Designing a minibinder against DinB

The target is the damage-inducible protein DinB from Bacillales, or possibly one domain of it. The binding site is a mostly helical surface that takes in the start of the chain, a later helical stretch and the C-terminal tail. All structures here are computed, and each outcome is a prediction of how binding changes, with no measurement behind it.

Target sequence: MNATASLTETMLEELYVVVRTTNGLLKKADPSVYNYRPVENMRSFLELANHLVQIPHIDLAILQEKSEQEIRQLEKKLSAENVTELTHVLEEGYHLIKSYFLSLSEEDFLKKETKAFYAEKGATQAKWLVEIVTHSYHHRGQLFTYLKQTNHDVNMFDLY

Starting binder, 80 residues: SDDDEVEEQLMQLLLRIIASMADGAEAAMSADGGGDDEEDREFARFMQRRMESLVDSFPLSPETRDFLYSVVDALFARLL

In silico complex, binder last:
């Protein structure tokens, strides 16, 4: 297996760890936490959970060169209100973005650049995949912290 | 050359993901105030093994692999 195929497969495996562990955290969350904010100008738990589970869908839409307006409509459509909906959004998005990356030629993976509407510079598909994983790690960490702050029985091994 | 460019891109991406994993581990250990020193060491070693396994999944020269291992070692020395 060449280095490009190894990077794609390894990063999709890491993204699946995010899927499994995020779903685990969400299933441990008491619904009373959904409106919790550490401070007034931070996302609520439910807002954070929605942001996190939507990452595969939103980043895929950007990679498919959808407009900002189309992406805002997608965010609204995907809005979830409970653990069943949240986990389904994440699982569906994972499947879709996995299929996208597995369909890329080696040349496109390494060299094709896509620019997000909010960014000044484009990034290669390989960089996009790594950033999707690291972005997901970041928000999963925030979700874990919210649960610790609200006295849920979670520990750092729930993240892996 | 194209091979050099690819190798450089892969190196930069590996460093990026390794740094992100170390940052995440540090944040999780800080947030989990219930852990004792032994639990923290166990988690840090677990994360170190994950990063080394990630490095091992790529066809790297011995020199490059040793360099990335040294980066992983340095990152996780800070956690303990």
């Amino acid at each position: 297996m060449n280095a490009t195929a190894s990077l794609t497969e390894t990063m999709l495996e890491e993204l699946y760890v995010v899927v499994r562990t995020t779903n685990g955290l969400l299933k441990k969350a008491d619904p009373s936490v959904y409106n919790y904010r550490p401070v007034e100008n931070m996302r609520s738990f439910l807002e954070l959970a929605n942001h996190l589970v939507q990452i595969p869908h939103i980043d895929l839409a950007i990679l498919q060169e959808k407009s900002e307006q189309e992406i805002r409509q997608l965010e609204k459509k995907l809005s979830a209100e409970n653990v069943t909906e949240l986990t389904h959004v994440l699982e569906e998005g994972y499947h879709l973005i996995k299929s996208y990356f597995l369909s890329l030629s080696e040349e496109d993976f390494l060299k094709k650049e896509t620019k997000a509407f909010y960014a000044e510079k484009g990034a290669t598909q390989a960089k996009w995949l790594v950033e999707i994983v690291t972005h997901s790690y970041h928000h999963r960490g925030q979700l874990f912290t919210y649960l610790k702050q609200t006295n849920h029985d979670v520990n750092m091994f729930d993240l892996y | 050359s194209d091979d050099d460019e690819v190798e450089e891109q892969l190196m930069q991406l590996l460093l990026r993901i390794i740094a992100s994993m170390a940052d995440g581990a540090e944040a999780a250990m800080s947030a989990d105030g219930g852990g004792d020193d032994e639990e923290d060491r166990e988690f840090a070693r677990f994360m170190q093994r994950r990063m080394e396994s990630l490095v091992d999944s790529f066809p790297l020269s011995p020199e490059t692999r040793d360099f990335l291992y040294s980066v992983v070692d340095a990152l996780f020395a800070r956690l303990l």

The binder meets the site with two helices and a loop. Helix 1 runs from target L7 and L110, past V130 and Y137, to F144 and K148. Helix 2 returns along target M156, F157 and Y160 toward E14 and T10, and the loop after it lies near A3. Each round applies mutations to the incumbent, the best design so far, and is judged against it. Mutated positions always belong to the binder.

Round 1. E42->Y and F43->E are made together in helix 2. Binder E42 touches target F157, while F43 rests against target M156, F157 and Y160. The variant is predicted to bind far worse and is dropped. It cannot be placed on the target with confidence, so its contacts are unknown. Putting a carboxylate against a hydrophobic patch is a plausible cause, though the two mutations cannot be separated.

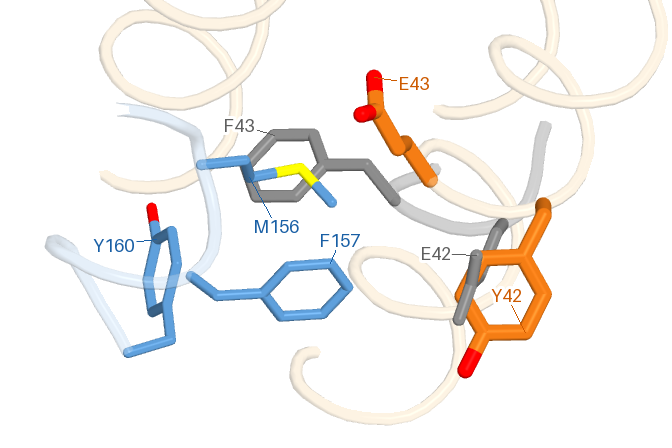
F43->E and E42->Y beside target M156, F157 and Y160, with old side chains in gray, new ones in orange and target residues in blue. The close-ups each come from a single predicted structure, whose polar contacts are dashed; only those that persist from model to model count as bonds in the text.

Round 2. R50->E reverses a charge in helix 2, where the arginine forms a salt bridge with target E14 and leans on Y160. Predicted binding is sharply reduced, and the incumbent stays. E50 keeps no lasting contact with the target, and helix 1 loses contacts with target Y137 and F144. The likely reason is that an attraction to E14 has become a repulsion.

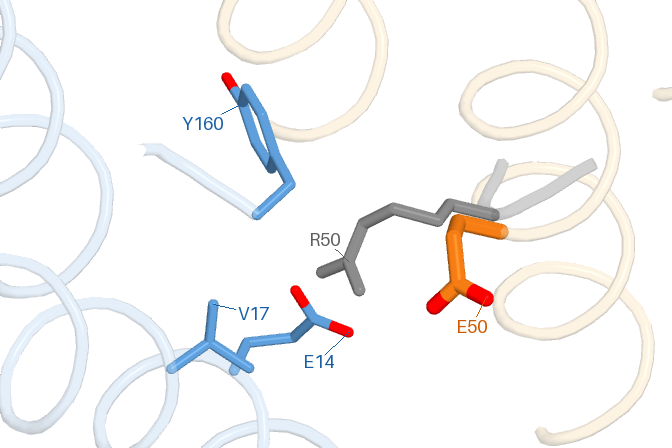
R50->E with target E14, V17 and Y160.

Round 3. L10->F enlarges a helix 1 residue that touches target L7. Predicted binding is essentially unchanged, so leucine is retained. The ring reaches target A3 and L110 as well as L7. There appears to be room for it, but the wider contact brings no evident benefit.

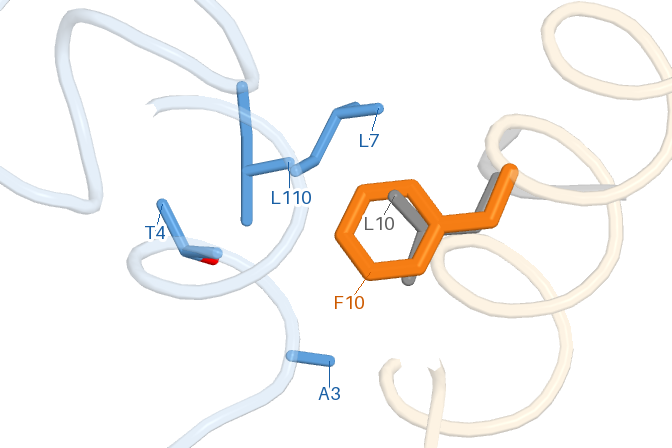
L10->F with target A3, T4, L7 and L110.

Round 4. M21->W in helix 1 is paired with F46->P in helix 2. The methionine lies against target Y137, and the phenylalanine against target F157 and Y160. This design is expected to be a much weaker binder and is discarded. W21 touches target E14 and hydrogen-bonds to Y137, but P46 makes no stable contact, and binder R50 loses its hold on target Y160. Proline removes an aromatic ring and tends to disrupt a helix, which makes it a natural suspect, although the bulky tryptophan may contribute.

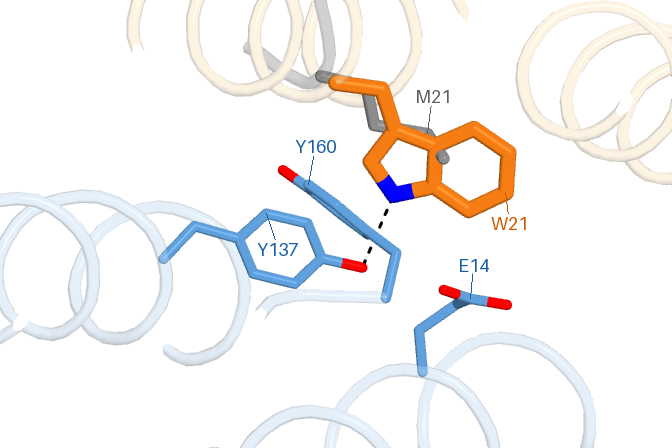
M21->W with target E14, Y137 and Y160.

Round 5. F43->L and L54->F both fall in helix 2. Binder F43 contacts target M156, F157 and Y160, and L54 contacts target T10. The pair is predicted to impair binding severely and is not kept. L43 still meets M156 and F157 but no longer reaches Y160, while F54 adds target E14. Binder I17 also shifts from target V133 and Y137 toward V130. Lost aromatic packing at 43 or crowding at 54 could each account for the result.

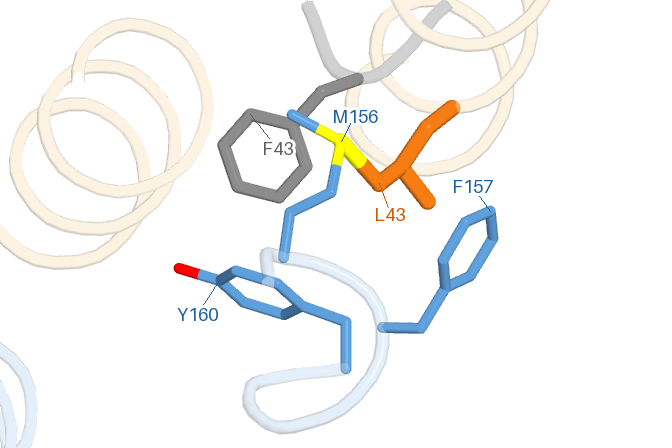
F43->L with target M156, F157 and Y160.

Round 6. M21->Q puts a polar side chain of similar length in place of the methionine against target Y137. The mutation is predicted to improve binding, and this design becomes the incumbent. Q21 keeps the Y137 contact and adds a hydrogen bond to target Y160. That bond probably helps tie helix 1 to the target's tail, and seems to outweigh lost contacts elsewhere, including binder I17 with target Y137 and binder F46 with target F157.

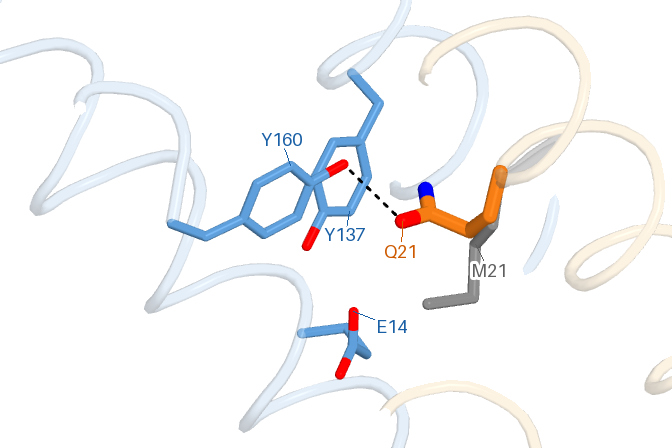
M21->Q with target E14, Y137 and Y160.

Round 7. G24->V adds a side chain in helix 1, where the glycine has no consistent contact with the target. The result is expected to be a stronger binder, and V24 is carried forward with Q21. The valine sits against target Y137 and Y160. It most likely fills an empty space beside these rings with nonpolar surface, and replacing a flexible glycine may also steady the helix.

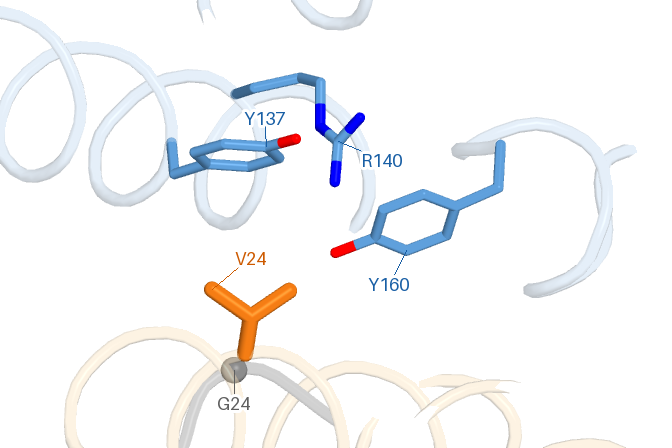
G24->V with target Y137, R140 and Y160.

Round 8. R50->V and S57->Y are combined in helix 2. Binder R50 pairs with target E14 and touches Y160, whereas S57 only grazes target S6 and T10 in this incumbent. Predicted binding falls steeply, and neither mutation is adopted. No reliable binding arrangement emerges for the variant. Valine cannot form the salt bridge and tyrosine may be too large for the serine's place, but both explanations are conjecture.

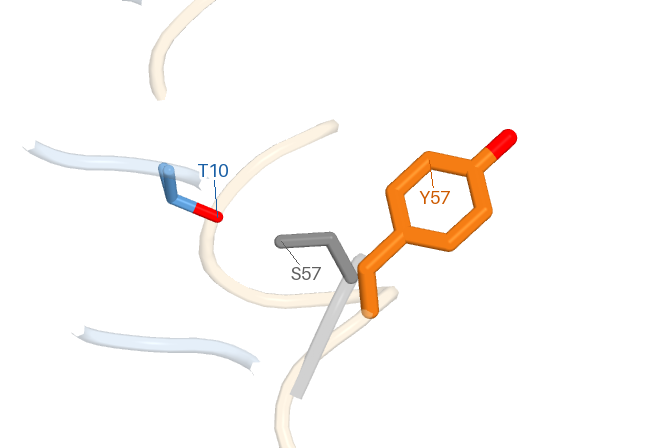
S57->Y near target T10, with the variant laid onto the earlier design's pose.

Round 9. D32->N in helix 1 accompanies F58->I in the loop. The aspartate forms a salt bridge with target K148 and touches N155, and the phenylalanine lies on target S6, L7 and T10. Together they are predicted to boost binding, and both enter the incumbent. N32 hydrogen-bonds to K148 and touches target M156, while I58 contacts target A3, S6 and L7. Binder L10 gains target A3 and T4, and binder L13 gains L7, although hydrogen bonds to target T124 and T134 disappear. The smaller loop residue may let the binder settle against the target's first helix, but neither mutation can be credited alone.

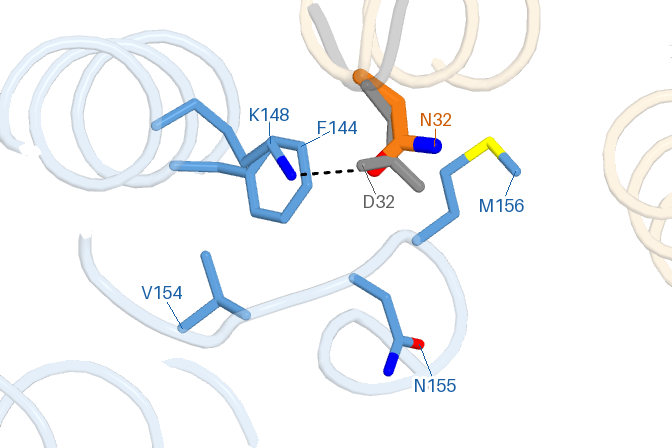
D32->N with target F144, K148, V154, N155 and M156.

Round 10. F43->A removes the ring that lies against target M156, F157 and Y160. The variant is predicted to bind worse, so phenylalanine stays. A43 still touches M156 and F157 but loses Y160. Binder A28 and D40 pick up contacts with target M156, apparently without making up the difference. As a lone mutation, this points to the ring itself as valuable, probably because it covers more of the tail's hydrophobic surface.

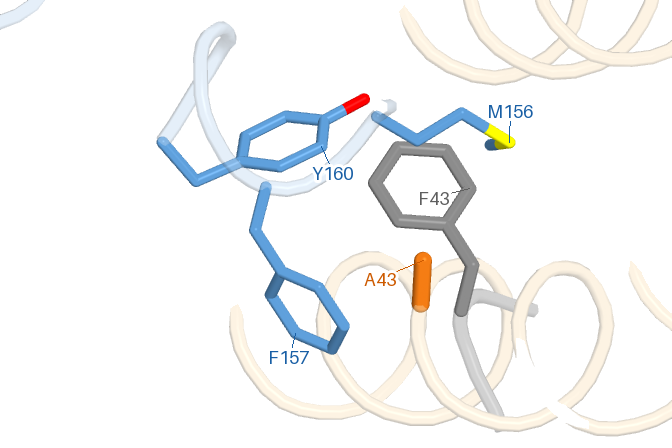
F43->A with target M156, F157 and Y160.

Round 11. L10->V and I17->V shorten two helix 1 side chains. Binder L10 now touches target A3, T4 and L7, and I17 touches target M11 and V133. Predicted binding is about the same, and the incumbent stands. V10 retains only L7, while V17 keeps M11 and trades V133 for V130. Both residues remain hydrophobic, which may be enough at these positions.

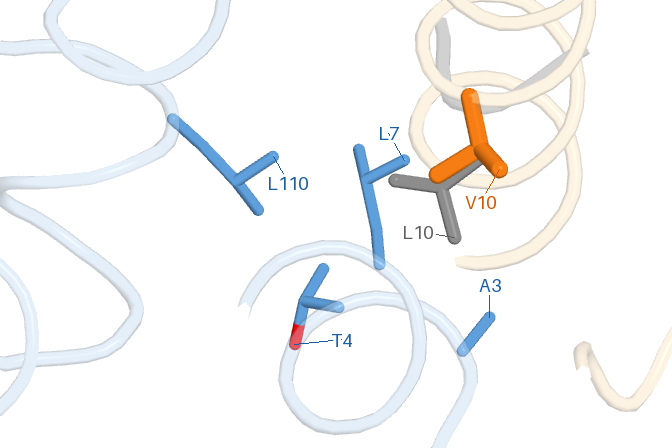
L10->V with target A3, T4, L7 and L110.

Round 12. Q21->R is combined with F43->A. The glutamine touches target Y137 and hydrogen-bonds to Y160, and the phenylalanine contacts target M156, F157 and Y160. The combination is predicted to diminish binding greatly and is set aside. R21 gains a salt bridge with target E14 and a hydrogen bond to Y137, but neither R21 nor A43 holds Y160. The drop is larger than with F43->A alone, suggesting that arginine adds a cost despite its new polar contacts. It may be a poor exchange for the glutamine's bond to Y160, or it may compete with binder R50 for E14.

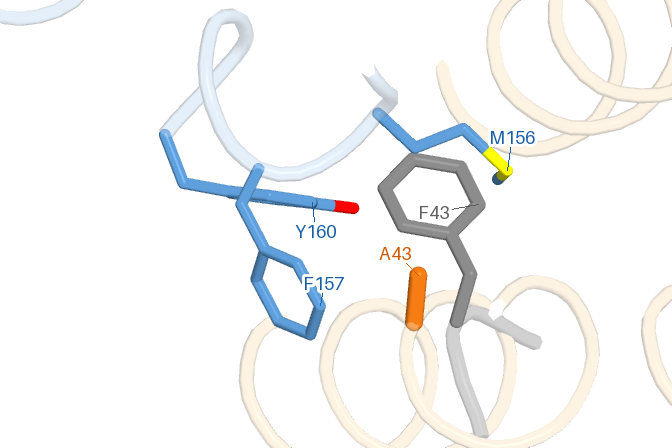
F43->A, here combined with Q21->R, beside target M156, F157 and Y160.

Round 13. I17->V is made by itself, trimming the residue that contacts target M11 and V133. There is no clear change in predicted binding, and isoleucine remains. V17 again touches M11 and V130, while binder R16 loses its contact with V130. One hydrophobic contact seems to substitute for another.

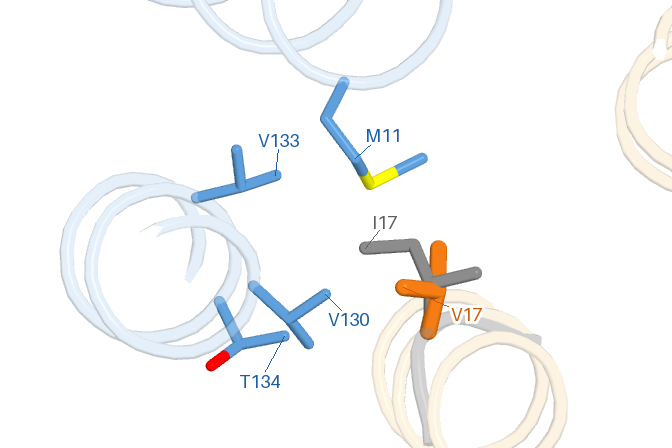
I17->V with target M11, V130, V133 and T134.

Round 14. A28->T alters a helix 1 residue that just brushes target F144, M156 and L159. The design is expected to bind about as well as the incumbent and does not replace it. T28 makes firmer contact with M156 and L159, and binder Q9 forms a hydrogen bond to the backbone of target L110. These added contacts do not explain why the prediction stays level.

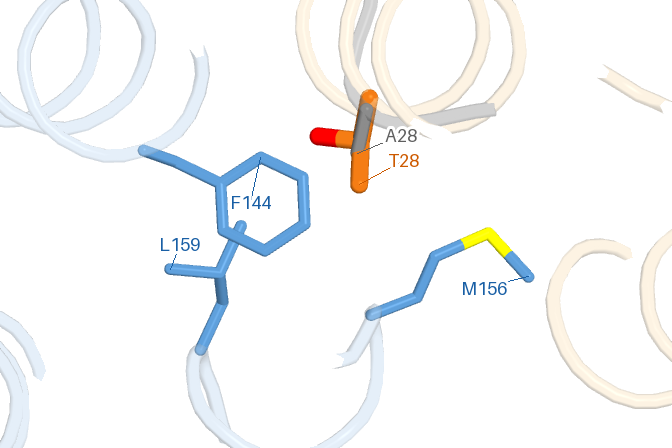
A28->T with target F144, M156 and L159.

Round 15. V6->I lengthens a side chain near the start of helix 1 that touches target L110. Predicted binding holds steady, and valine is kept. I6 meets the same leucine and finds no new partner, so the extra carbon probably adds little at this edge of the interface.

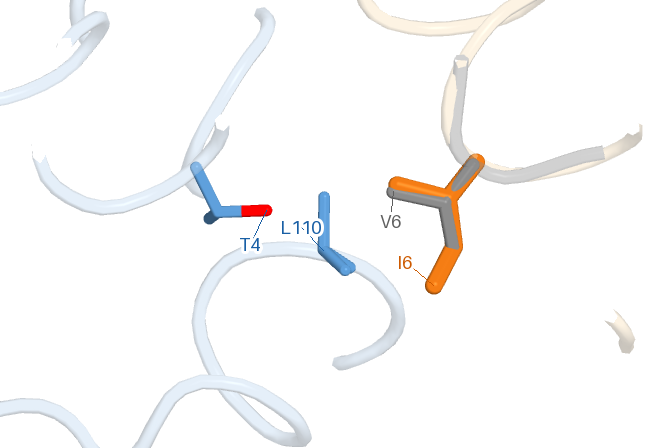
V6->I with target T4 and L110.

Round 16. L10->V is made alone, at the leucine contacting target A3, T4 and L7. It is predicted neither to improve nor to impair binding appreciably, leaving the incumbent in place. V10 only skims those residues. With phenylalanine also tolerated earlier, close packing at position 10 appears to matter little.

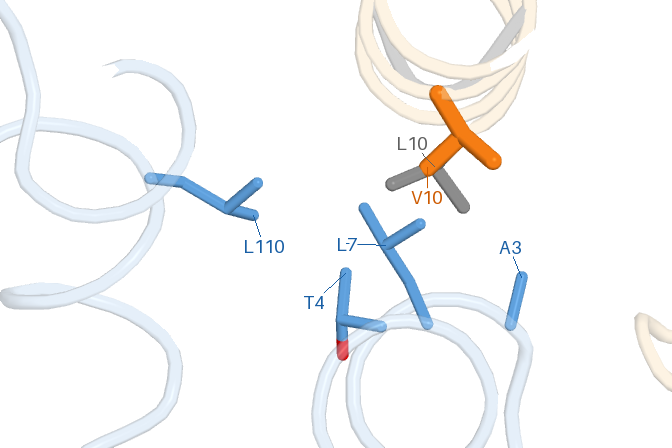
L10->V as a single mutation, with target A3, T4, L7 and L110.

Round 17. F43->A is paired with R50->K. Binder F43 contacts target M156, F157 and Y160, and R50 bridges to target E14 and touches Y160. The variant is expected to be a weaker binder and is not adopted. A43 stays near M156, F157 and Y160 and makes a backbone hydrogen bond to Y160. However, K50 has no persistent target contact, and binder Q21 loses its bond to Y160. Since F43->A alone gives a broadly similar decline, no separate cost can be assigned to lysine, even though it does not reproduce the arginine's salt bridge.

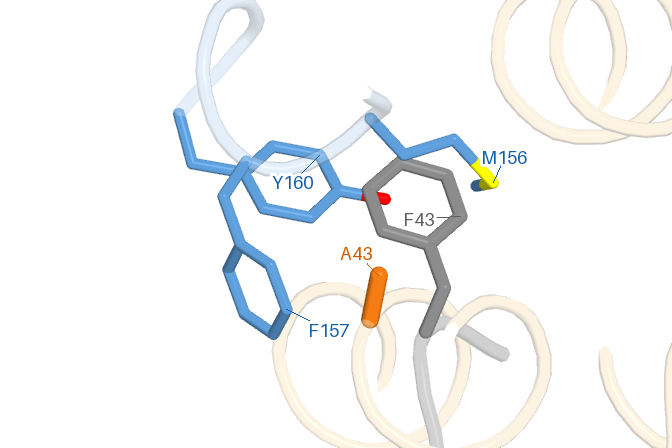
F43->A, here combined with R50->K, beside target M156, F157 and Y160.

The best design overall is the incumbent from round 9, carrying M21->Q, G24->V, D32->N and F58->I. It is predicted to bind far better than the starting design, and its interface is modelled with confidence.

Final sequence: SDDDEVEEQLMQLLLRIIASQADVAEAAMSANGGGDDEEDREFARFMQRRMESLVDSIPLSPETRDFLYSVVDALFARLL

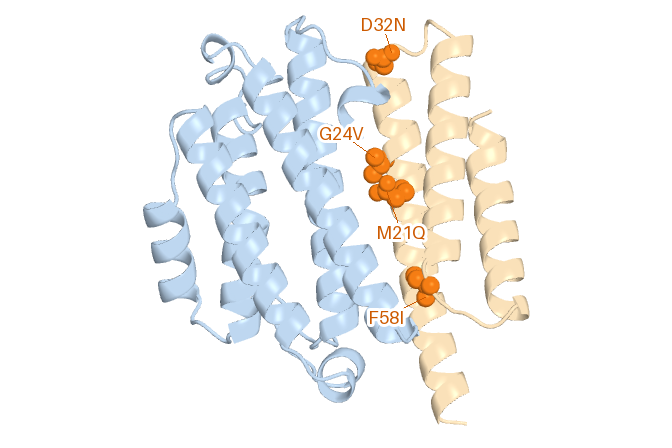
The whole final complex, with the target in pale blue, the binder in pale orange and side chains that differ from the start as orange spheres.

The predictions favor a binder that holds the target's tail, M156, F157 and Y160, together with the neighboring Y137. On helix 1, that means glutamine at 21 to hydrogen-bond to Y160 and a compact hydrophobic residue, valine, at 24 against Y137. On helix 2, it means phenylalanine at 43 and arginine at 50, facing target E14. Phenylalanine at 46 also lies on the tail, though its evidence comes only from a paired mutation. Asparagine at 32, beside target K148, and isoleucine at 58, against target A3, S6 and L7, are favored as a pair.

Binder positions 6, 10 and 17 tolerate the hydrophobic alternatives tried, and 28 accepts threonine, all without predicted gain. The predictions argue most directly against an acid at 50 and against removing the ring at 43. Less directly, they argue against arginine at 21 and proline within helix 2. Extra contacts alone are an unreliable guide on this target, where the favored designs preserve the packing and hydrogen bonding around Y160.